# Mutating a minibinder against a Psychromonas STAS domain-containing protein

The starting design is a 77-residue minibinder that rests its first helix and second strand against a mostly helical patch of its target, a STAS domain-containing protein from Psychromonas. All structures and binding outcomes here are computed, and none is measured.

Starting design: SRFRIRVSAKTREVLDKLFLKMYRKVQKIGANMTEVKFFKKNGLWNVVADIEDKKGKVTEKQIKEIEKELQEEAKNN

Target, possibly one domain of the full protein: MSNDLLLSLDLLLANLSEQTYPAIETYQAVNNVDLSQITKIDSAGVAYLVQIKTKYPALKLINASDKLRILAELYGVENLFEK

Predicted structure:
Amino acid sequence: MSNDLLLSLDLLLANLSEQTYPAIETYQAVNNVDLSQITKIDSAGVAYLVQIKTKYPALKLINASDKLRILAELYGVENLFEK
Amino acid sequence: SRFRIRVSAKTREVLDKLFLKMYRKVQKIGANMTEVKFFKKNGLWNVVADIEDKKGKVTEKQIKEIEKELQEEAKNN
Repeated sequence: MSNDLLLSLDLLLANLSEQTYPAIETYQAVNNVDLSQITKIDSAGVAYLVQIKTKYPALKLINASDKLRILAELYGVENLFEK
Repeated sequence: SRFRIRVSAKTREVLDKLFLKMYRKVQKIGANMTEVKFFKKNGLWNVVADIEDKKGKVTEKQIKEIEKELQEEAKNN
């Protein structure tokens, strides 16, 4: 069975330095992380996604917007996202 | 082969950007980042990453060059 997780808060440093986004270990057993509701992201947010994929390489980051993909390309990590 | 890179920076924002560059550079040389830890020590933000090279093509020199480049960039920011 797929275990999908929808992220709803923007991936910004202020939201990542608080208890609003969980530790990376929480993504154990998650198959897909849905990014469709994420409209704003900074470098801390991109680093958070990289950490998830580093620990759980089989986990898929799905539904990233064109804006998120462009930012990831600027950092050279566009391969994070599923098509 | 297994390696480790550590980089420090004055702010979390600078460190996160350096970490993204580290990830890209490690992938470019054909290695894989396997574990990552962020922490604050002595007023500086730090990241330590474990690097794995199953194919045996990555050298210590390449890893040290990546670490040096990133740490020099941190000093300029």

Along the binder's helix, D16 and K17 lie by the target's A44 and S43 respectively. Binder F19, L20 and Y23 cover a largely nonpolar surface that includes target V46, A47, V50, Y75 and V77, and binder R24 leans on target G76. From the strand, binder M33 touches target T54, binder F38 meets target Q51, and binder E35 forms a salt bridge with target K55. Each step mutates the best design so far, called the incumbent.

Step 1. The mutation is D to Y at position 16, where the helix's aspartate touches target A44 and A47. With tyrosine, predicted binding rises, and this variant becomes the incumbent. Y16 keeps both alanine contacts and reaches target L13, which binder R12 now touches too. A broad ring probably suits these nonpolar side chains better than a short, charged carboxylate.

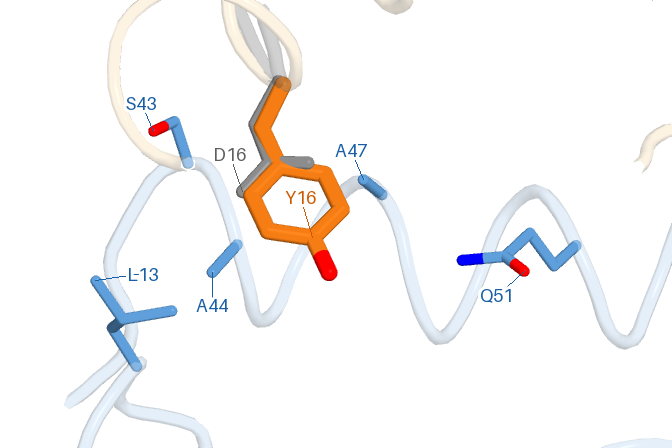
Binder D to Y at position 16, with the old side chain gray, the new one orange, and target L13, S43, A44, A47 and Q51 blue. Dashes in these pictures mark polar contacts in a single prediction; the discussion ignores those that don't recur across predictions.

Step 2. Y to I at position 23 replaces a helix ring lying against target V50 and V77. The isoleucine form is predicted to perform far worse than the incumbent and is dropped. It cannot be placed reliably on the target, so there are no new contacts to read. A short, branched side chain may be unable to span the two valines.

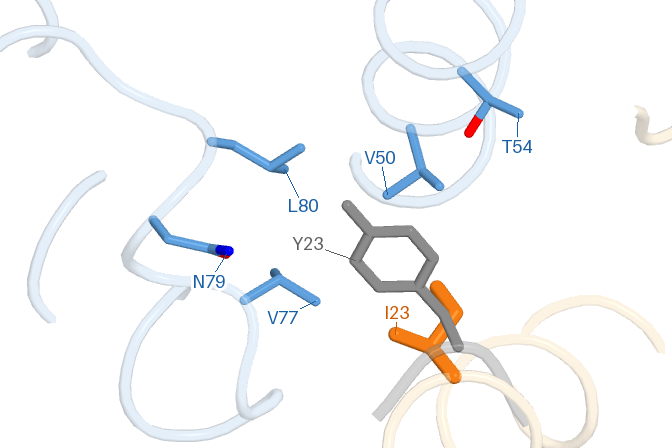
Binder Y to I at position 23, near target V50, T54, V77, N79 and L80.

Step 3. On the strand, M to F at position 33 changes the residue resting on target T54. Of the two designs, the better predicted binder is the variant, which takes over as incumbent. F33 sits against target V50 instead. Binder V36 and F38 gain contacts with target Q51 and A47 respectively, and binder R12 hydrogen-bonds to the backbone of target L16, while binder L20 leaves target A47. The ring plausibly fills out a hydrophobic cluster around target V50.

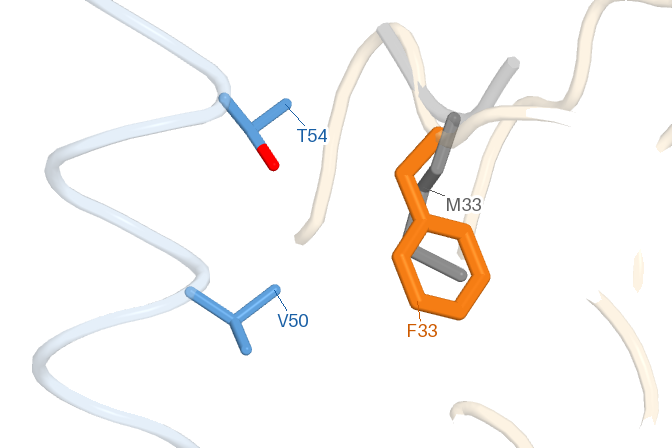
Binder M to F at position 33, beside target V50 and T54.

Step 4. K to E at position 41 reverses the charge of a strand residue with no lasting target contact. Should it be adopted, the target is expected to be held about as tightly, so the incumbent stays. The glutamate also makes no steady contact, which likely explains the indifference to charge. Binder L20 loses touch with target V46 at no evident cost.

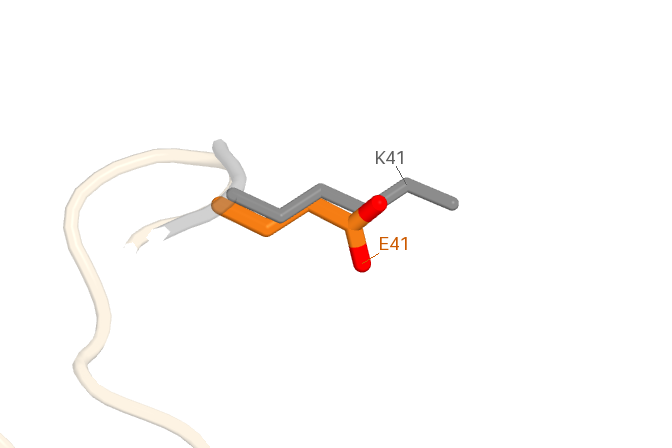
Binder K to E at position 41, with no target residue near enough to draw.

Step 5. F to N at position 33 exchanges the ring on target V50 for a small amide. As a result, computed affinity decreases sharply, and F33 is kept. N33 only grazes target T54. Binder L20 regains target A47 as binder F38 loses it, and binder R12 and R24 lose their hydrogen bonds to the target backbone. Asparagine is probably too short and polar to cover the valine.

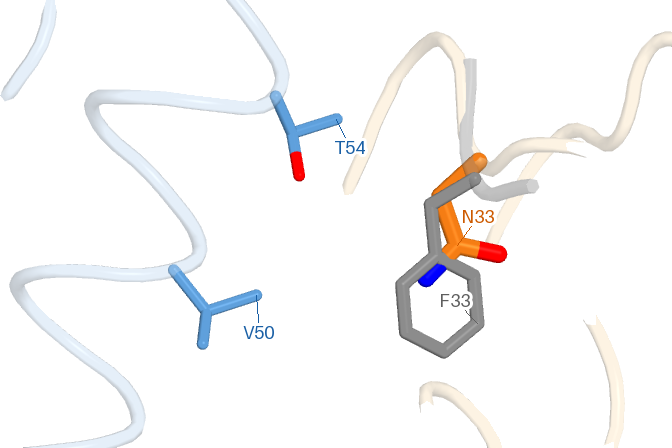
Binder F to N at position 33, beside target V50 and T54.

Step 6. F to L at position 19 alters the helix residue covering target A47 and V50. Given leucine, predicted binding drops steeply, and the incumbent stands. No dependable bound arrangement emerges. Since leucine is also hydrophobic, the size or flat shape of the ring seems to matter here.

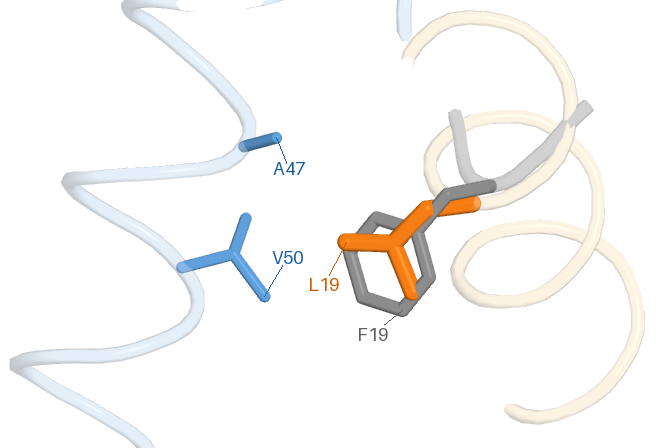
Binder F to L at position 19, facing target A47 and V50.

Step 7. The mutation is Y to I at position 16, where the tyrosine now spans target L13, S43, A44 and A47. Against the target, the isoleucine form is modelled as far worse than the incumbent and is set aside. I16 reaches only target S43 and A44. Binder F33 comes off target V50 and binder F38 off target A47, although the backbone of binder V36 gains a hydrogen bond to target Q51. Isoleucine apparently lacks the reach to bridge this patch.

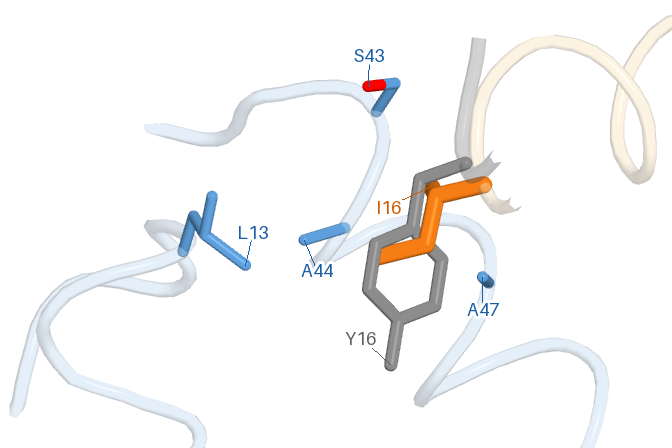
Binder Y to I at position 16, among target L13, S43, A44 and A47.

Step 8. V to S at position 36 puts a hydroxyl where the strand's valine leans on target Q51. Of the two, the incumbent is the better predicted binder and is retained. S36 hydrogen-bonds to target Q51 through its backbone, binder E35 pairs with target K55, and binder L20 returns to target A47. However, binder F33 and F38 lose target V50 and A47 respectively, suggesting that the gains do not repay the lost aromatic packing.

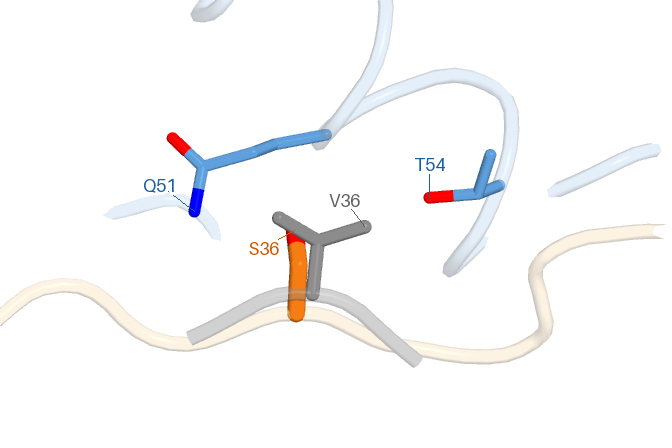
Binder V to S at position 36, near target Q51 and T54.

Step 9. R to V at position 24 replaces a helix arginine that touches target G76 and hydrogen-bonds to the backbone of target Y75. With valine adopted, the target is expected to be held more tightly, and this design becomes the incumbent. V24 merely brushes target Y75, G76 and V77, so the contacts do not explain the gain. One possibility is that confining a long, charged side chain costs more than its hydrogen bond returns.

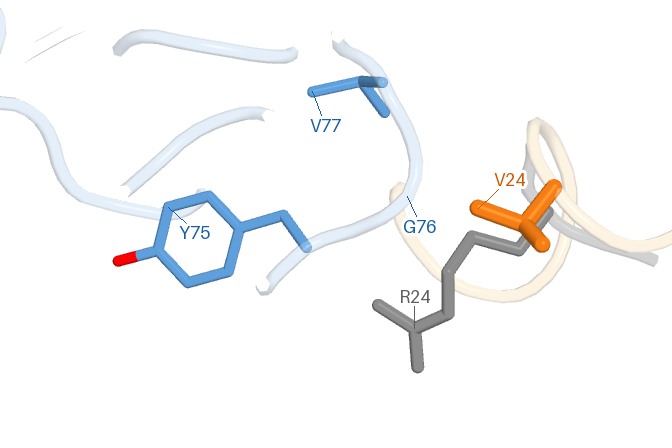
Binder R to V at position 24, alongside target Y75, G76 and V77.

Step 10. Y to L at position 16 again replaces the ring spread over target L13, S43, A44 and A47. Predicted affinity decreases greatly as a result, and the tyrosine stays. Like isoleucine, leucine keeps only target S43 and A44. Binder R12, V36 and F38 also lose their packing against target L13, Q51 and A47 respectively. Both aliphatic replacements point to a need for the ring's length and breadth.

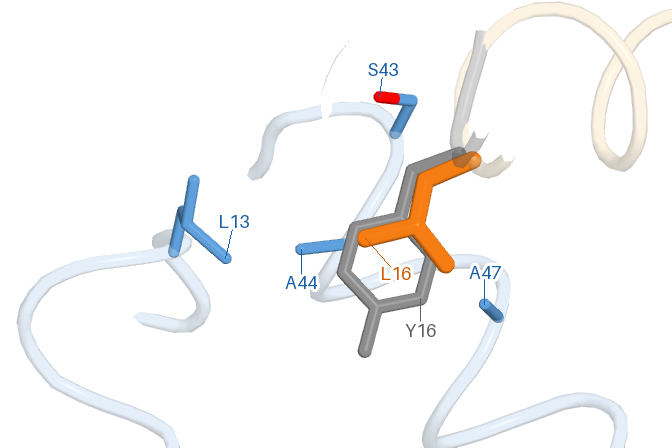
Binder Y to L at position 16, among target L13, S43, A44 and A47.

Step 11. F to S at position 38 changes a strand residue lying across target A47 and Q51. With serine there, modelled binding drops heavily, and the mutation is discarded. S38 scarcely reaches target Q51, and no other contacts change. The loss therefore probably comes from uncovering the surface beneath the ring.

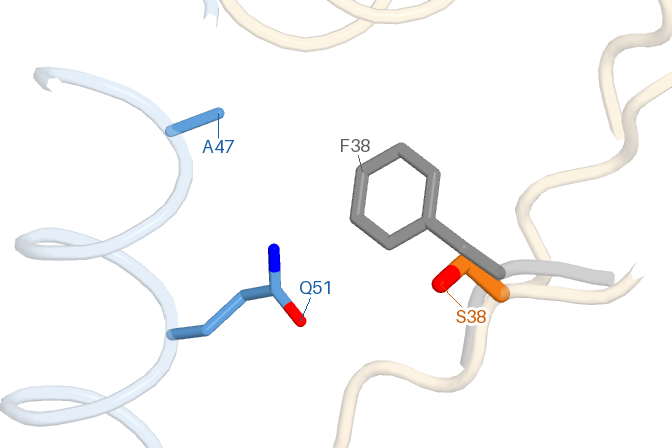
Binder F to S at position 38, facing target A47 and Q51.

Step 12. E to M at position 13 removes a charge from the helix, where the glutamate touches target L13. The methionine form is predicted to perform worse than the incumbent, which stays. M13 keeps that contact and adds target D42, and binder L20 regains target A47. Meanwhile binder F33 slips from target V50 and binder F38 from target A47, which may outweigh the extra contact at the rim.

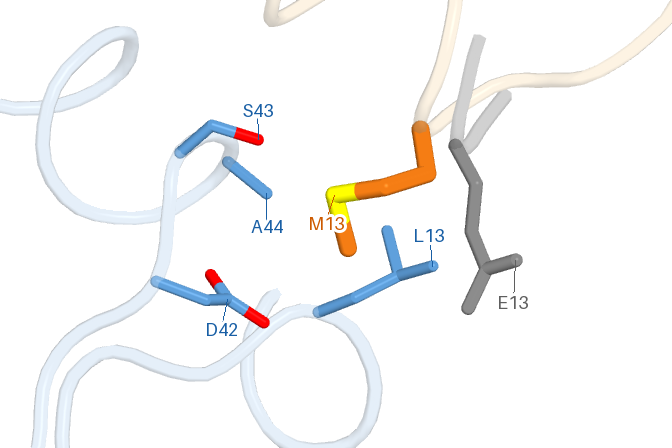
Binder E to M at position 13, near target L13, D42, S43 and A44.

Step 13. The mutation is T to L at position 34, a strand site in only glancing contact with target T54. Between variant and incumbent, the prediction favors the incumbent, so T34 remains. Leucine engages target T54 no better, and neighboring binder F33 loses target V50. Threonine, being beta-branched, favors strands and may help hold that ring in position.

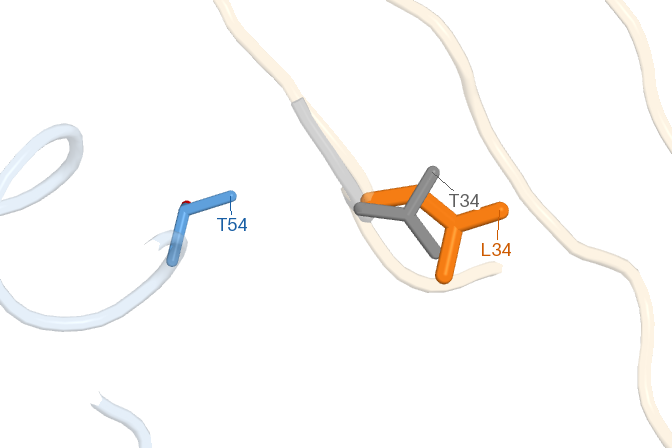
Binder T to L at position 34, beside target T54.

Step 14. F to M at position 19 swaps the ring over target A47 and V50 for a flexible chain. Should methionine be adopted, the target is expected to be held more weakly, so F19 is kept. M19 preserves both contacts and binder L20 picks up target A47, but binder F33 and F38 lose target V50 and A47 respectively. Methionine may adapt to the site better than leucine, yet support the nearby rings less well than phenylalanine.

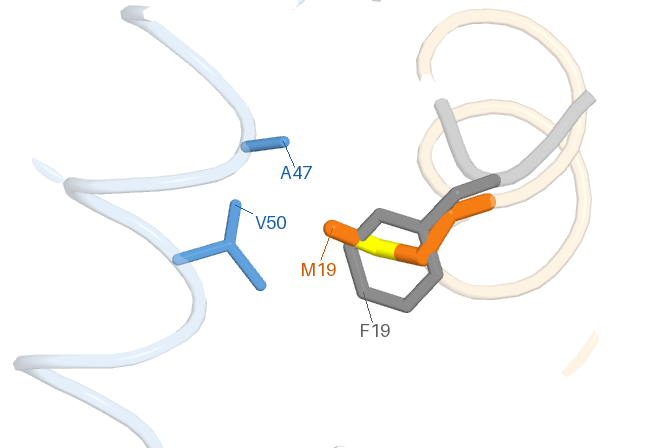
Binder F to M at position 19, facing target A47 and V50.

Step 15. F to I at position 19 brings a beta-branched side chain to the same site on target A47 and V50. In consequence, computed affinity decreases by a wide margin, and the incumbent is unchanged. As with leucine, the binder's placement is too uncertain to give contacts. Branched aliphatic shapes appear to fit this site poorly.

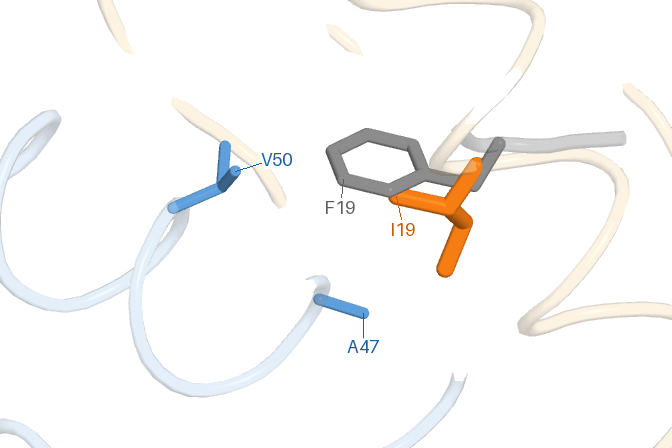
Binder F to I at position 19, facing target A47 and V50.

Step 16. F to Q at position 33 substitutes a longer amide than asparagine for the ring on target V50. Given glutamine, predicted binding drops far below that of the incumbent, which carries on. The variant has no trustworthy bound structure. With both amides faring badly, extra length seems unable to make up for polarity next to the valine.

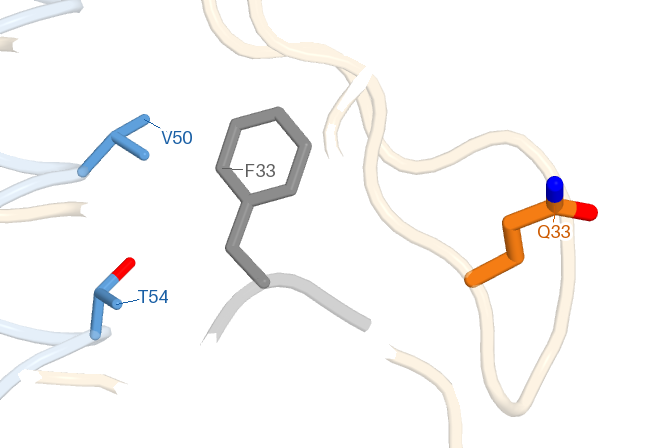
Binder F to Q at position 33, with the variant laid onto the earlier design's pose beside target V50 and T54.

Step 17. Q to S at position 27 shortens a helix residue that hydrogen-bonds to target N79. The serine form is predicted to perform about on a par with the incumbent and is not carried forward. S27 has no persistent target contact. The glutamine's bond probably adds little, as is common where water can satisfy both partners.

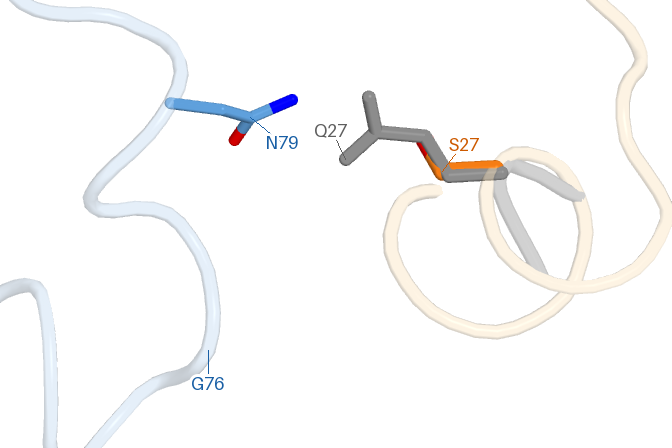
Binder Q to S at position 27, near target G76 and N79.

Step 18. R to W at position 12 replaces the helix arginine that lies against target L13 and hydrogen-bonds to the backbone of target L16, in a loop. Of the two, the better computed binder is the incumbent, and R12 stays. W12 makes no steady contact with the target. The rigid indole likely cannot follow the path by which arginine reaches the loop.

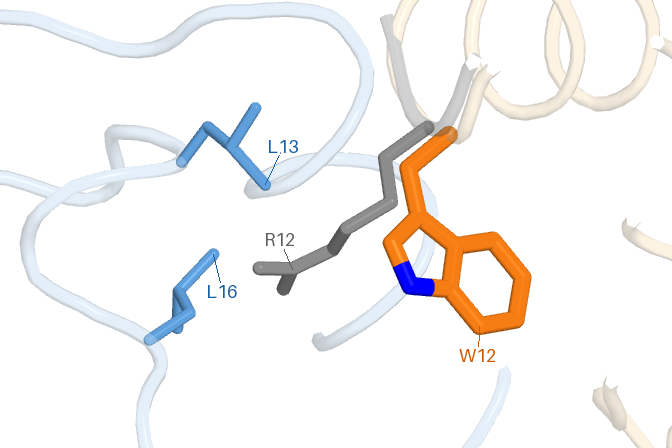
Binder R to W at position 12, near target L13 and L16.

The best design overall is the incumbent from step 9, carrying D to Y at position 16, M to F at position 33 and R to V at position 24. It is predicted to bind far better than the starting design, and its interface is modelled with confidence.

Final design: SRFRIRVSAKTREVLYKLFLKMYVKVQKIGANFTEVKFFKKNGLWNVVADIEDKKGKVTEKQIKEIEKELQEEAKNN

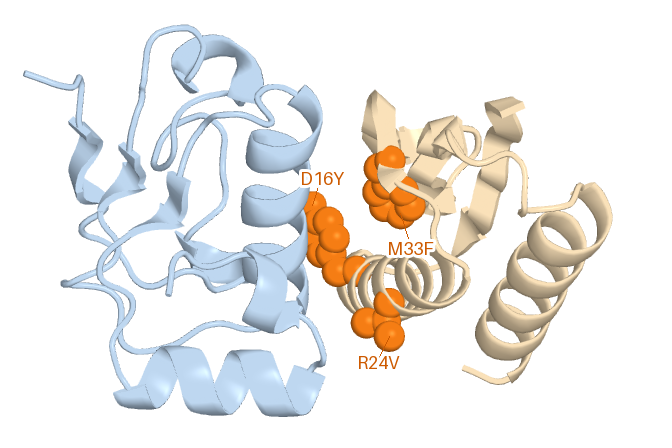
The whole final complex, with the target pale blue, the binder pale orange, and side chains that differ from the start shown as orange spheres.

For this target, the predictions favor aromatic side chains laid over the small residues of its helical face, especially A44, A47 and V50. On the binder's helix, Y16 bridges from target L13 to A47, F19 covers target A47 and V50, and Y23 meets target V50, V77 and L80 while hydrogen-bonding to target N79. Binder L20, never mutated, sits against target S43, V46 and Y75. From the binder's strand, F33 closes on target V50 and F38 on target A47 and Q51, with beta-branched T34 and V36 preferred to the replacements tried.

At the binder's edges, the predictions favor arginine over tryptophan at position 12, glutamate over methionine at 13 and valine over arginine at 24, while the mutations at 27 and 41 make little difference. They argue against aliphatic substitutes for the rings at 16, 19 and 23, against polar side chains at 33 and 38, and against gaining a hydrogen bond or salt bridge at the expense of the strand's aromatic packing.